# Shaping a minibinder for a DUF4949 domain-containing protein

The target was a DUF4949 domain-containing protein from unclassified Gammaproteobacteria.

Target sequence: MKLLKLFSLTTSLLLLSHVAFAVQPAPKECPRLSKIKQAGFSHAFPSEGYYFIYQIDDFDTPQTWTFGMTLQAESSAEAKLLATNILNNLNTSPTPSQVIPGFWLCTYMEEDDKGIGATAMTIADDDGSYVGPLQVMQLMKK

Starting binder sequence: MKLEEVKKFLKDFSKEVKEELKDKNLTKIELYREFLIKLIEEAEKKGIFKYIDELTEDEKKEIFILILKYMFEVQRELMREKKQ

Predicted complex (target, then binder):
Amino acid sequence: MKLLKLFSLTTSLLLLSHVAFAVQPAPKECPRLSKIKQAGFSHAFPSEGYYFIYQIDDFDTPQTWTFGMTLQAESSAEAKLLATNILNNLNTSPTPSQVIPGFWLCTYMEEDDKGIGATAMTIADDDGSYVGPLQVMQLMKK
Amino acid sequence: MKLEEVKKFLKDFSKEVKEELKDKNLTKIELYREFLIKLIEEAEKKGIFKYIDELTEDEKKEIFILILKYMFEVQRELMREKKQ
């Protein structure tokens, strides 16, 4: 009895460690704007007179994406409000572009005269290797 | 301390790569590609990957966001100069 429970627990722990690693396939589609709008923005990062406003979410895709916008604002609260307004007026449907092996980009809005643009980024590998969204430099060492 | 070394590297790198790329007539995608390729080359040369390997997951997320921030800053500045 106790040996079988210990063996079962050990096997379960090994399976859990394998499941803990994310496997991200290469994207075939960009996140839908409707799903991005539903997620909204959780972060505003100041950047030399601009804000980088972003959200990290799956947006109902097999990948974890960082969706972000840049714009000028006087505060993070103002930046999020402005970014949300612009996002709500977008209706583009881009396709994924591979910038370098494993780094994927979706362009929802090209940068305009005010420096405003909207993109989604993910790190994904075609062969099903583990690809974390923050390991861009290690993936590209190959 | 490792985080601050990586942040310093990114700041110095973005400044130098901006100078290196300013005279090239690159599209937005080409500029991102050059930025990322040169980032990897300089990070390898300066042993930065060793510092990154020792970061926590939260610190790695911060570095990834900072890379995106600098990439967009460089692209924005070079495109504005080109339009002027």

Every structure and binding outcome described here came from computation rather than experiment.

## Helices 2 and 3 and their connecting loop

Design 1 swapped in I37E, K61D and I65P, and ended up a far weaker binder by prediction. Ile37 had rested on target Ile100, and Ile65 on target Phe45, Phe52 and Tyr54, while Lys61 had no stable partner. The variant could not be placed reliably. A charge at a hydrophobic contact and a proline within helix 3 were both plausible causes.

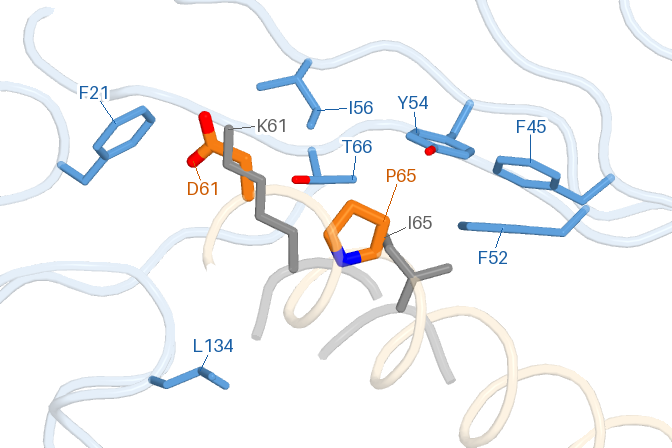
I65P and K61D near target Phe45, Phe52 and Tyr54, with old side chains gray, new ones orange and target residues blue. In every panel, a dashed line is a polar contact in that particular model; the text goes by what most predictions agree on, which may be fewer bonds.

Design 2 carried Y32W, D53N and F72P; the computed verdict was strongly detrimental. Tyr32 had touched target Leu105, Asp53 had grazed target Gln138, and Phe72 had lain against target Phe52 and Met121. No dependable complex emerged, perhaps because proline both removed an aromatic ring and disrupted helix 3.

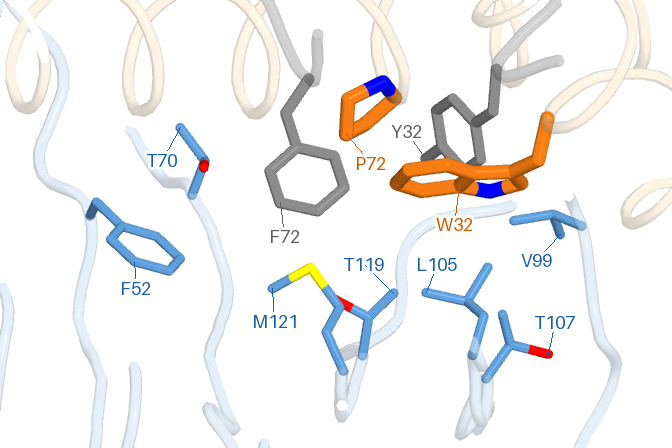
Y32W and F72P near target Phe52, Leu105 and Met121.

Calculations indicated that E44H and R80M, in design 3, disfavored complex formation. The binder shifted, and His44 in helix 2 made fuller contact with target Lys141. In helix 3, methionine could not replace the hydrogen bond from Arg80 to target Tyr50, a loss that may have outweighed the gain.

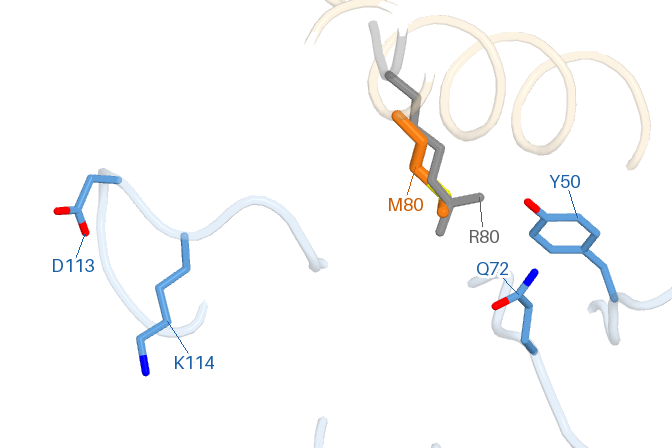
R80M near target Tyr50, Gln72 and Asp113.

With E44F and F49E, design 4 had an estimated affinity far below that of the running best, still the starting binder. Glu44 had skimmed target Lys141, and loop residue Phe49 had leaned on target Met137 and Lys141. The variant's placement was too uncertain to reveal which mutation mattered.

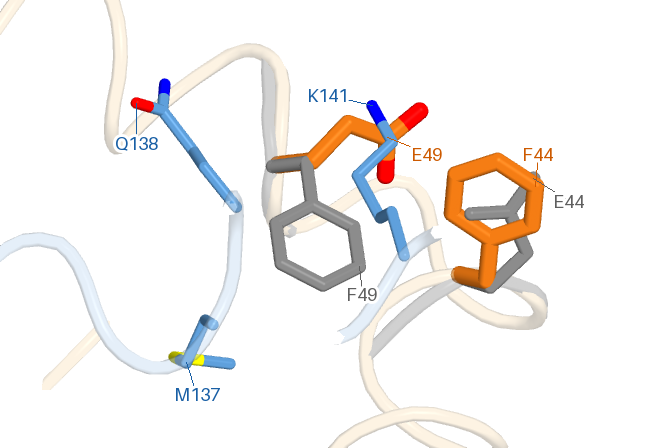
E44F and F49E, overlaid on the earlier pose, near target Met137 and Lys141.

## Contacts with the target's strands

Design 5 introduced K28Q and R76Y, and its modelled affinity appeared higher than that of the running best. Arg76 in helix 3 had touched only target Tyr50. In a shifted pose, Tyr76 also reached target Thr70, Leu71 and Ile116, suggesting that a broad ring suited this largely nonpolar patch. In helix 2, Gln28 exchanged lysine's salt bridge to target Glu110 for contact with target Thr107 and a hydrogen bond to target Thr119. Both mutations were carried forward.

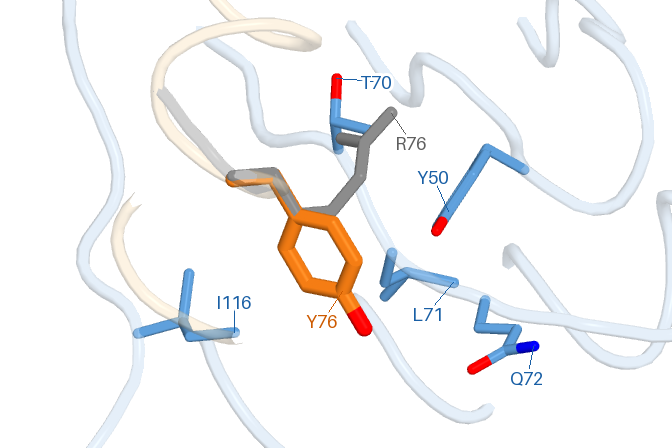
R76Y near target Tyr50, Leu71 and Ile116.

Swapping in Q28V, I29L and E73R made design 6 a stronger predicted binder. Glu73 had hydrogen-bonded to target Ser47, whereas Arg73 formed a salt bridge with target Glu48 and lay along target Tyr50 and Thr70. Matching that acidic loop residue probably helped. Leu29 added target Ser97 to isoleucine's contacts, while Val28 gave up the hydrogen bond to target Thr119. All three mutations were kept.

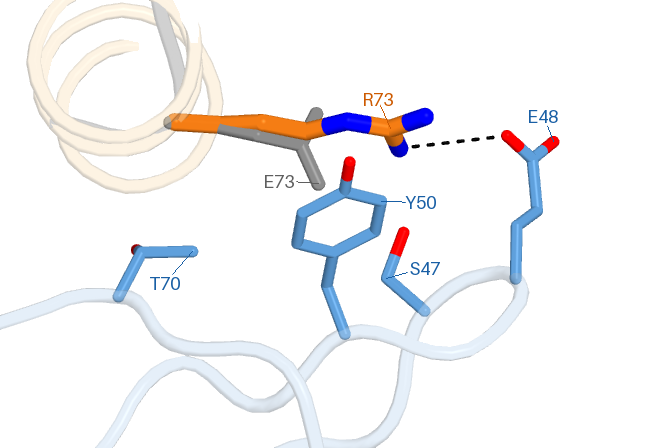
E73R near target Ser47, Glu48 and Tyr50.

Design 7 paired F64Y with K69F in helix 3; the computed verdict was beneficial. The binder moved, and Phe69 retained lysine's packing against target Phe45, Ser47 and Phe52, though not its hydrogen bond to the serine. It also reached target Tyr50 and Thr70, with a backbone hydrogen bond to the latter. These aromatic surroundings likely suited a ring better than a charge. Tyr64 stayed on target Met121 but traded target Phe103 and Ile123 for Ser17. This became the running best.

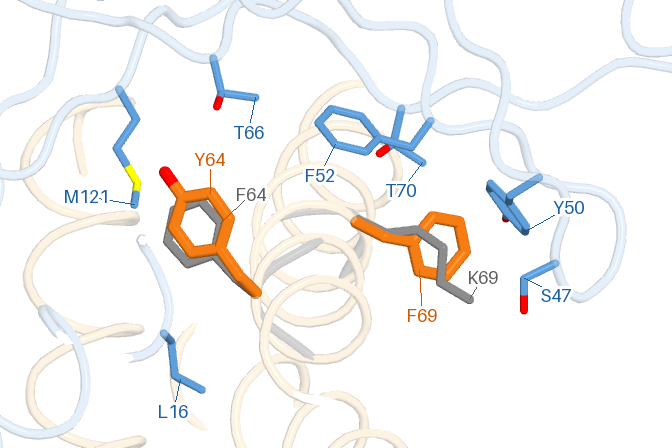
K69F and F64Y near target Tyr50, Phe52, Thr70 and Met121.

For design 8, calculations indicated that I63Y and F69R strongly disfavored binding. Arg69 held only target Phe45 and Phe52, and the displaced binder's Ile65 and Leu66 left target Phe45. Ile63 had only brushed target Leu16, and Tyr63 found no lasting partner, so returning a charge to the aromatic patch seemed the likelier cause.

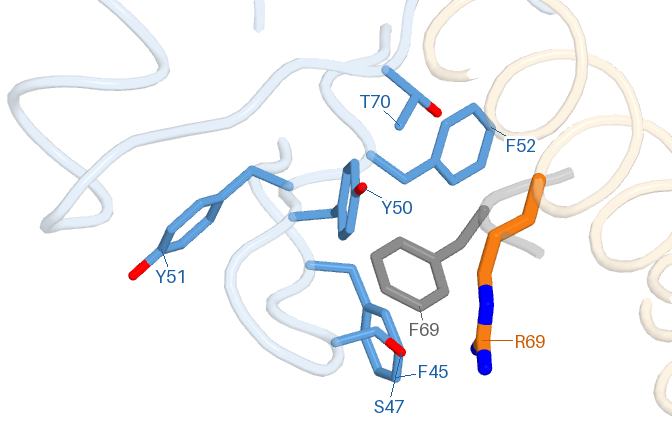
F69R near target Phe45, Tyr50 and Phe52.

The affinity of design 9, bearing Y32R, E34L and F72M, was estimated to be far lower than that of the running best. Phe72 had spanned target Phe52, Gly68, Met69, Thr70 and Thr119; the flexible Met72 retained only the first. Arg32 gained hydrogen bonds to target Thr107 and Thr119, and Leu34 reached target Leu139 and Met140, but these additions apparently could not compensate.

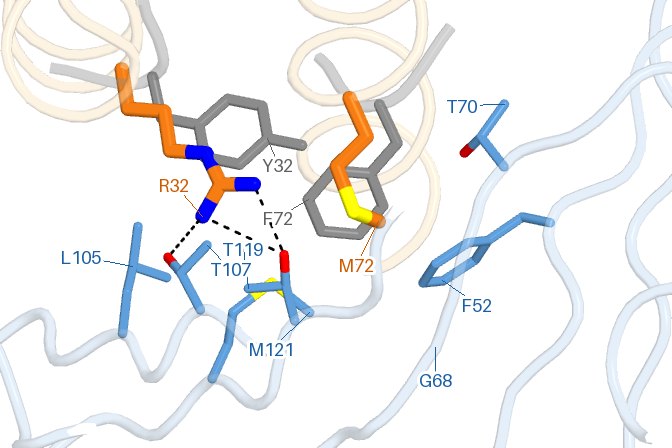
F72M and Y32R near target Phe52, Thr70, Thr107 and Thr119.

## The connecting loop and helix 3

With I52P and K61N, design 10 appeared to have a higher modelled affinity than the running best. Ile52 in the loop had touched target Leu16, and Lys61 in helix 3 had touched target His18. Neither replacement made a steady contact, but binder Tyr64 now packed against target Thr66 and hydrogen-bonded to it. The benefit may therefore have been indirect, and loops generally accept proline more readily than helices do. Both mutations were retained.

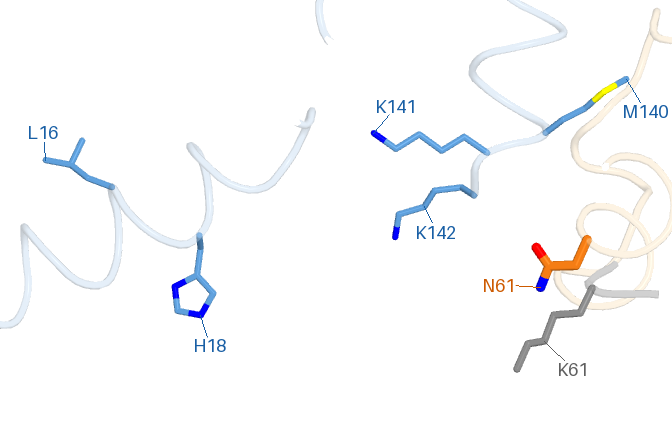
K61N near target Leu16 and His18.

Design 11 swapped in F49P and Y76L, and ended up a weaker predicted binder. Position 49 had no stable partner before or after. Leu76 kept target Tyr50 but lost tyrosine's reach to target Leu71, Gln72 and Ile116, and the pose changed. Leucine was probably too small to cover this patch.

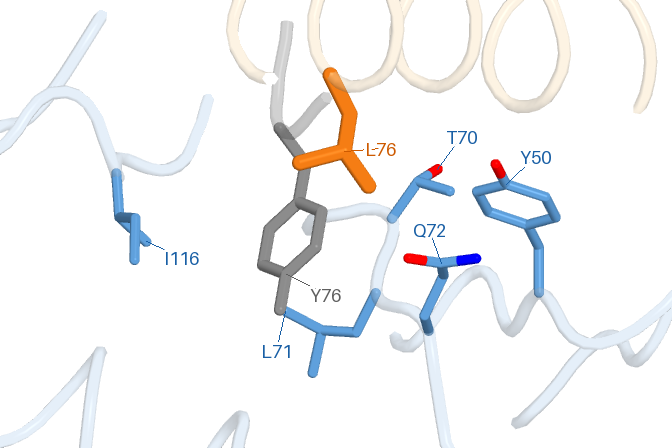
Y76L near target Tyr50, Leu71, Gln72 and Ile116.

Design 12 combined F49M and F69L; the computed verdict was essentially neutral. Leu69 lost the ring's packing against target Tyr50 and Thr70, but preserved contacts with target Phe45, Ser47 and Phe52, along with the backbone hydrogen bond. Leucine thus seemed an adequate hydrophobic substitute, although new contacts, including Met49 with target Met137, may have hidden a cost. The running best was unchanged.

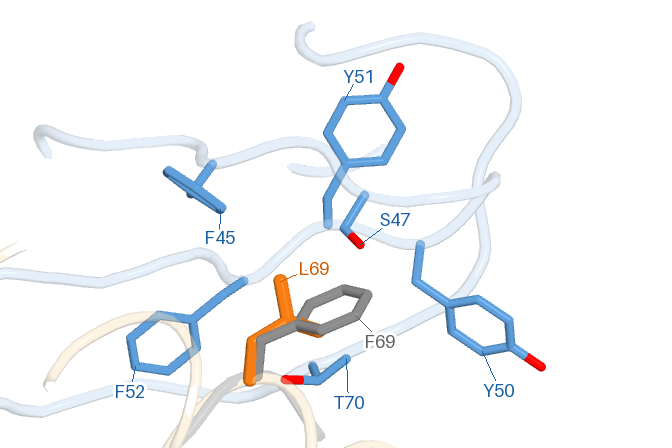
F69L near target Phe45, Ser47 and Phe52.

Calculations indicated that V28Q, F69S and M79K, in design 13, strongly disfavored complex formation. Small, polar Ser69 touched only target Phe45 and Phe52, probably leaving the aromatic patch poorly covered. Gln28 lacked valine's backbone hydrogen bond to target Asp113, while position 79 remained peripheral. As the binder shifted, its Tyr64 also left target Thr66 and Met121.

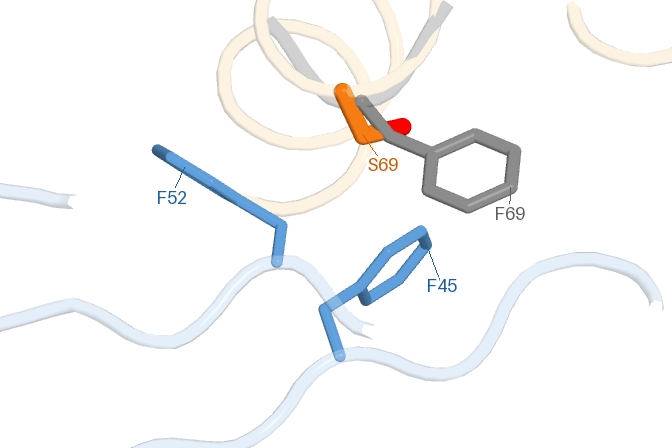
F69S near target Phe45 and Phe52.

## The binding face of helices 2 and 3

With L29H and K60V, design 14 had a lower estimated affinity than the running best. Leu29 had rested on target Ser97 and Leu105; His29 instead hydrogen-bonded to that serine and touched target Val99. Position 60 had no steady partner in either form. The new polar bond may not have repaid the lost hydrophobic packing.

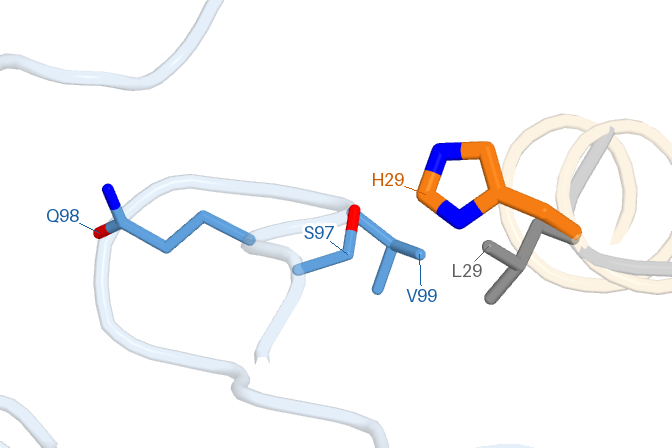
L29H near target Ser97 and Val99.

Design 15 introduced Y32W and F72L, and its modelled affinity appeared lower than that of the running best. Trp32 extended beyond target Leu105 to Thr107, Gly117, Ala118 and Thr119, but Leu72 lost target Gly68 and Thr70. As in design 9, extra contacts at position 32 did not seem to offset removing the ring at 72.

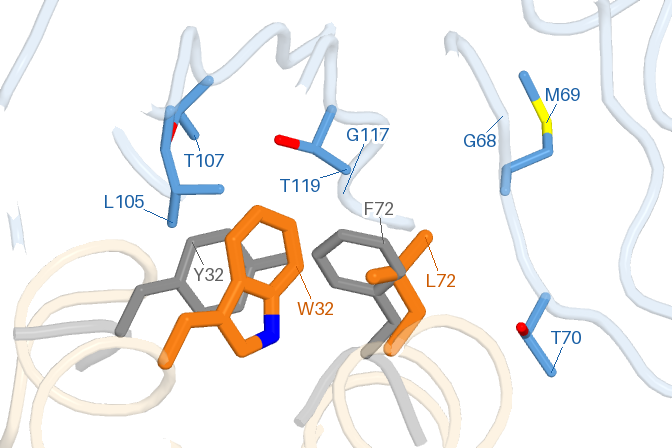
F72L and Y32W near target Gly68, Thr70, Leu105 and Thr119.

Swapping in L36I, I40F and I65Y left design 16 a weaker predicted binder. Ile36 kept target Ile100 and added target Phe103, while Phe40 met target Ile100 more fully. Tyr65, however, lost isoleucine's contact with target Phe45, and neighboring Tyr64 parted from target Thr66. The bulkier residue at 65 may have fitted poorly.

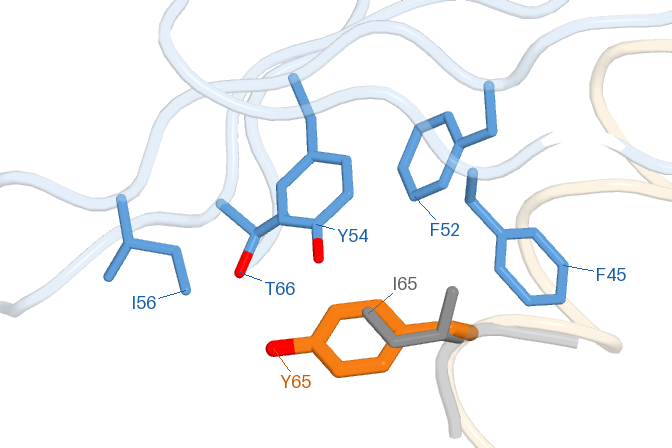
I65Y near target Phe45, Phe52, Tyr54 and Thr66.

Design 17 paired I65Y with L68F; the computed verdict was detrimental. Tyr65 exchanged target Phe45 for Ile56, Phe68 exchanged target Thr66 for Phe103, and binder Tyr64 again lost its hydrogen bond. The repetition pointed toward I65Y, although that mutation was never tested alone.

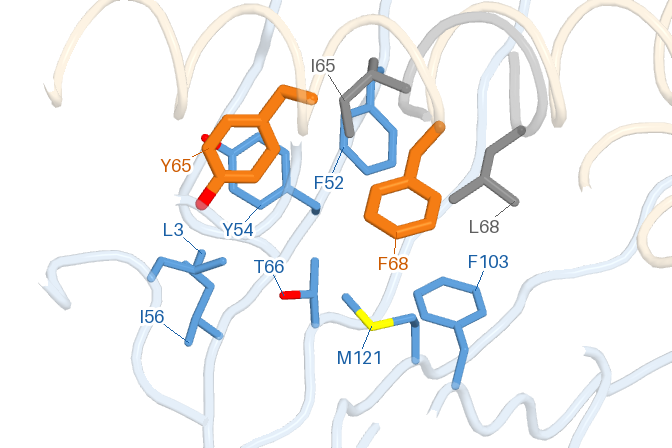
L68F and I65Y near target Phe52, Ile56, Thr66 and Phe103.

Calculations indicated that R33K and F72S, in design 18, disfavored binding. Lys33 still touched target Val99 but lacked arginine's hydrogen bond to its backbone. Ser72 hydrogen-bonded to target Thr70 while surrendering all the packing of the phenyl ring. Either loss could have contributed.

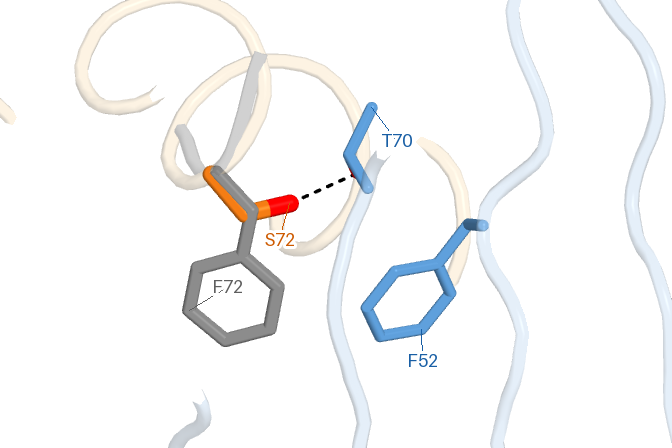
F72S near target Phe52 and Thr70.

## The assembled interface

Design 10 was the overall best, with a confidently modelled interface and far better predicted binding than the start. It carried K28V, I29L, I52P, K61N, F64Y, K69F, E73R and R76Y.

Final binder sequence: MKLEEVKKFLKDFSKEVKEELKDKNLTVLELYREFLIKLIEEAEKKGIFKYPDELTEDEKNEIYILILFYMFRVQYELMREKKQ

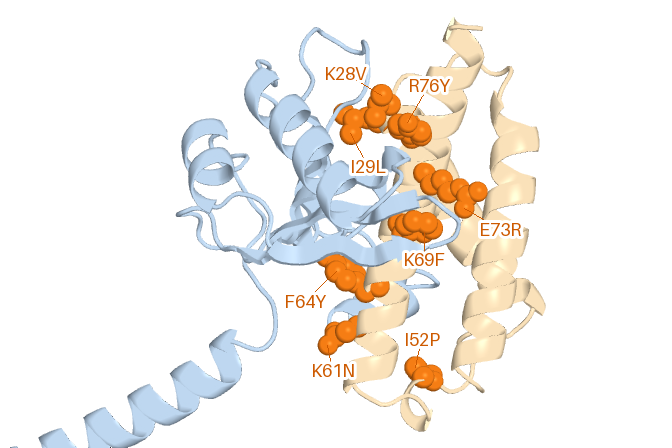
The final complex, with the target pale blue, the binder pale orange and side chains differing from the start as orange spheres.

Because mutations always came in groups, preferences at individual positions remained inferences. The predictions favored a hydrophobic helix 3 face against the target's strands: aliphatic Ile65 and Leu68, phenylalanine or leucine at 69, and rings at 72 and 76, together covering target Phe45, Tyr50, Phe52 and Thr70. Around this core, they favored Arg73 opposite target Glu48 and Tyr64 hydrogen-bonded to target Thr66. On helix 2, they favored nonpolar Leu29 against target Leu105, Ile37 against target Ile100, and Arg33 reaching the backbone of target Val99.

The predictions disfavored designs with proline inside helix 3, charged or small polar residues at 69, tyrosine at 65, or no ring at 72 or 76. Extra contacts at the edges generally failed to make up for packing lost at the center.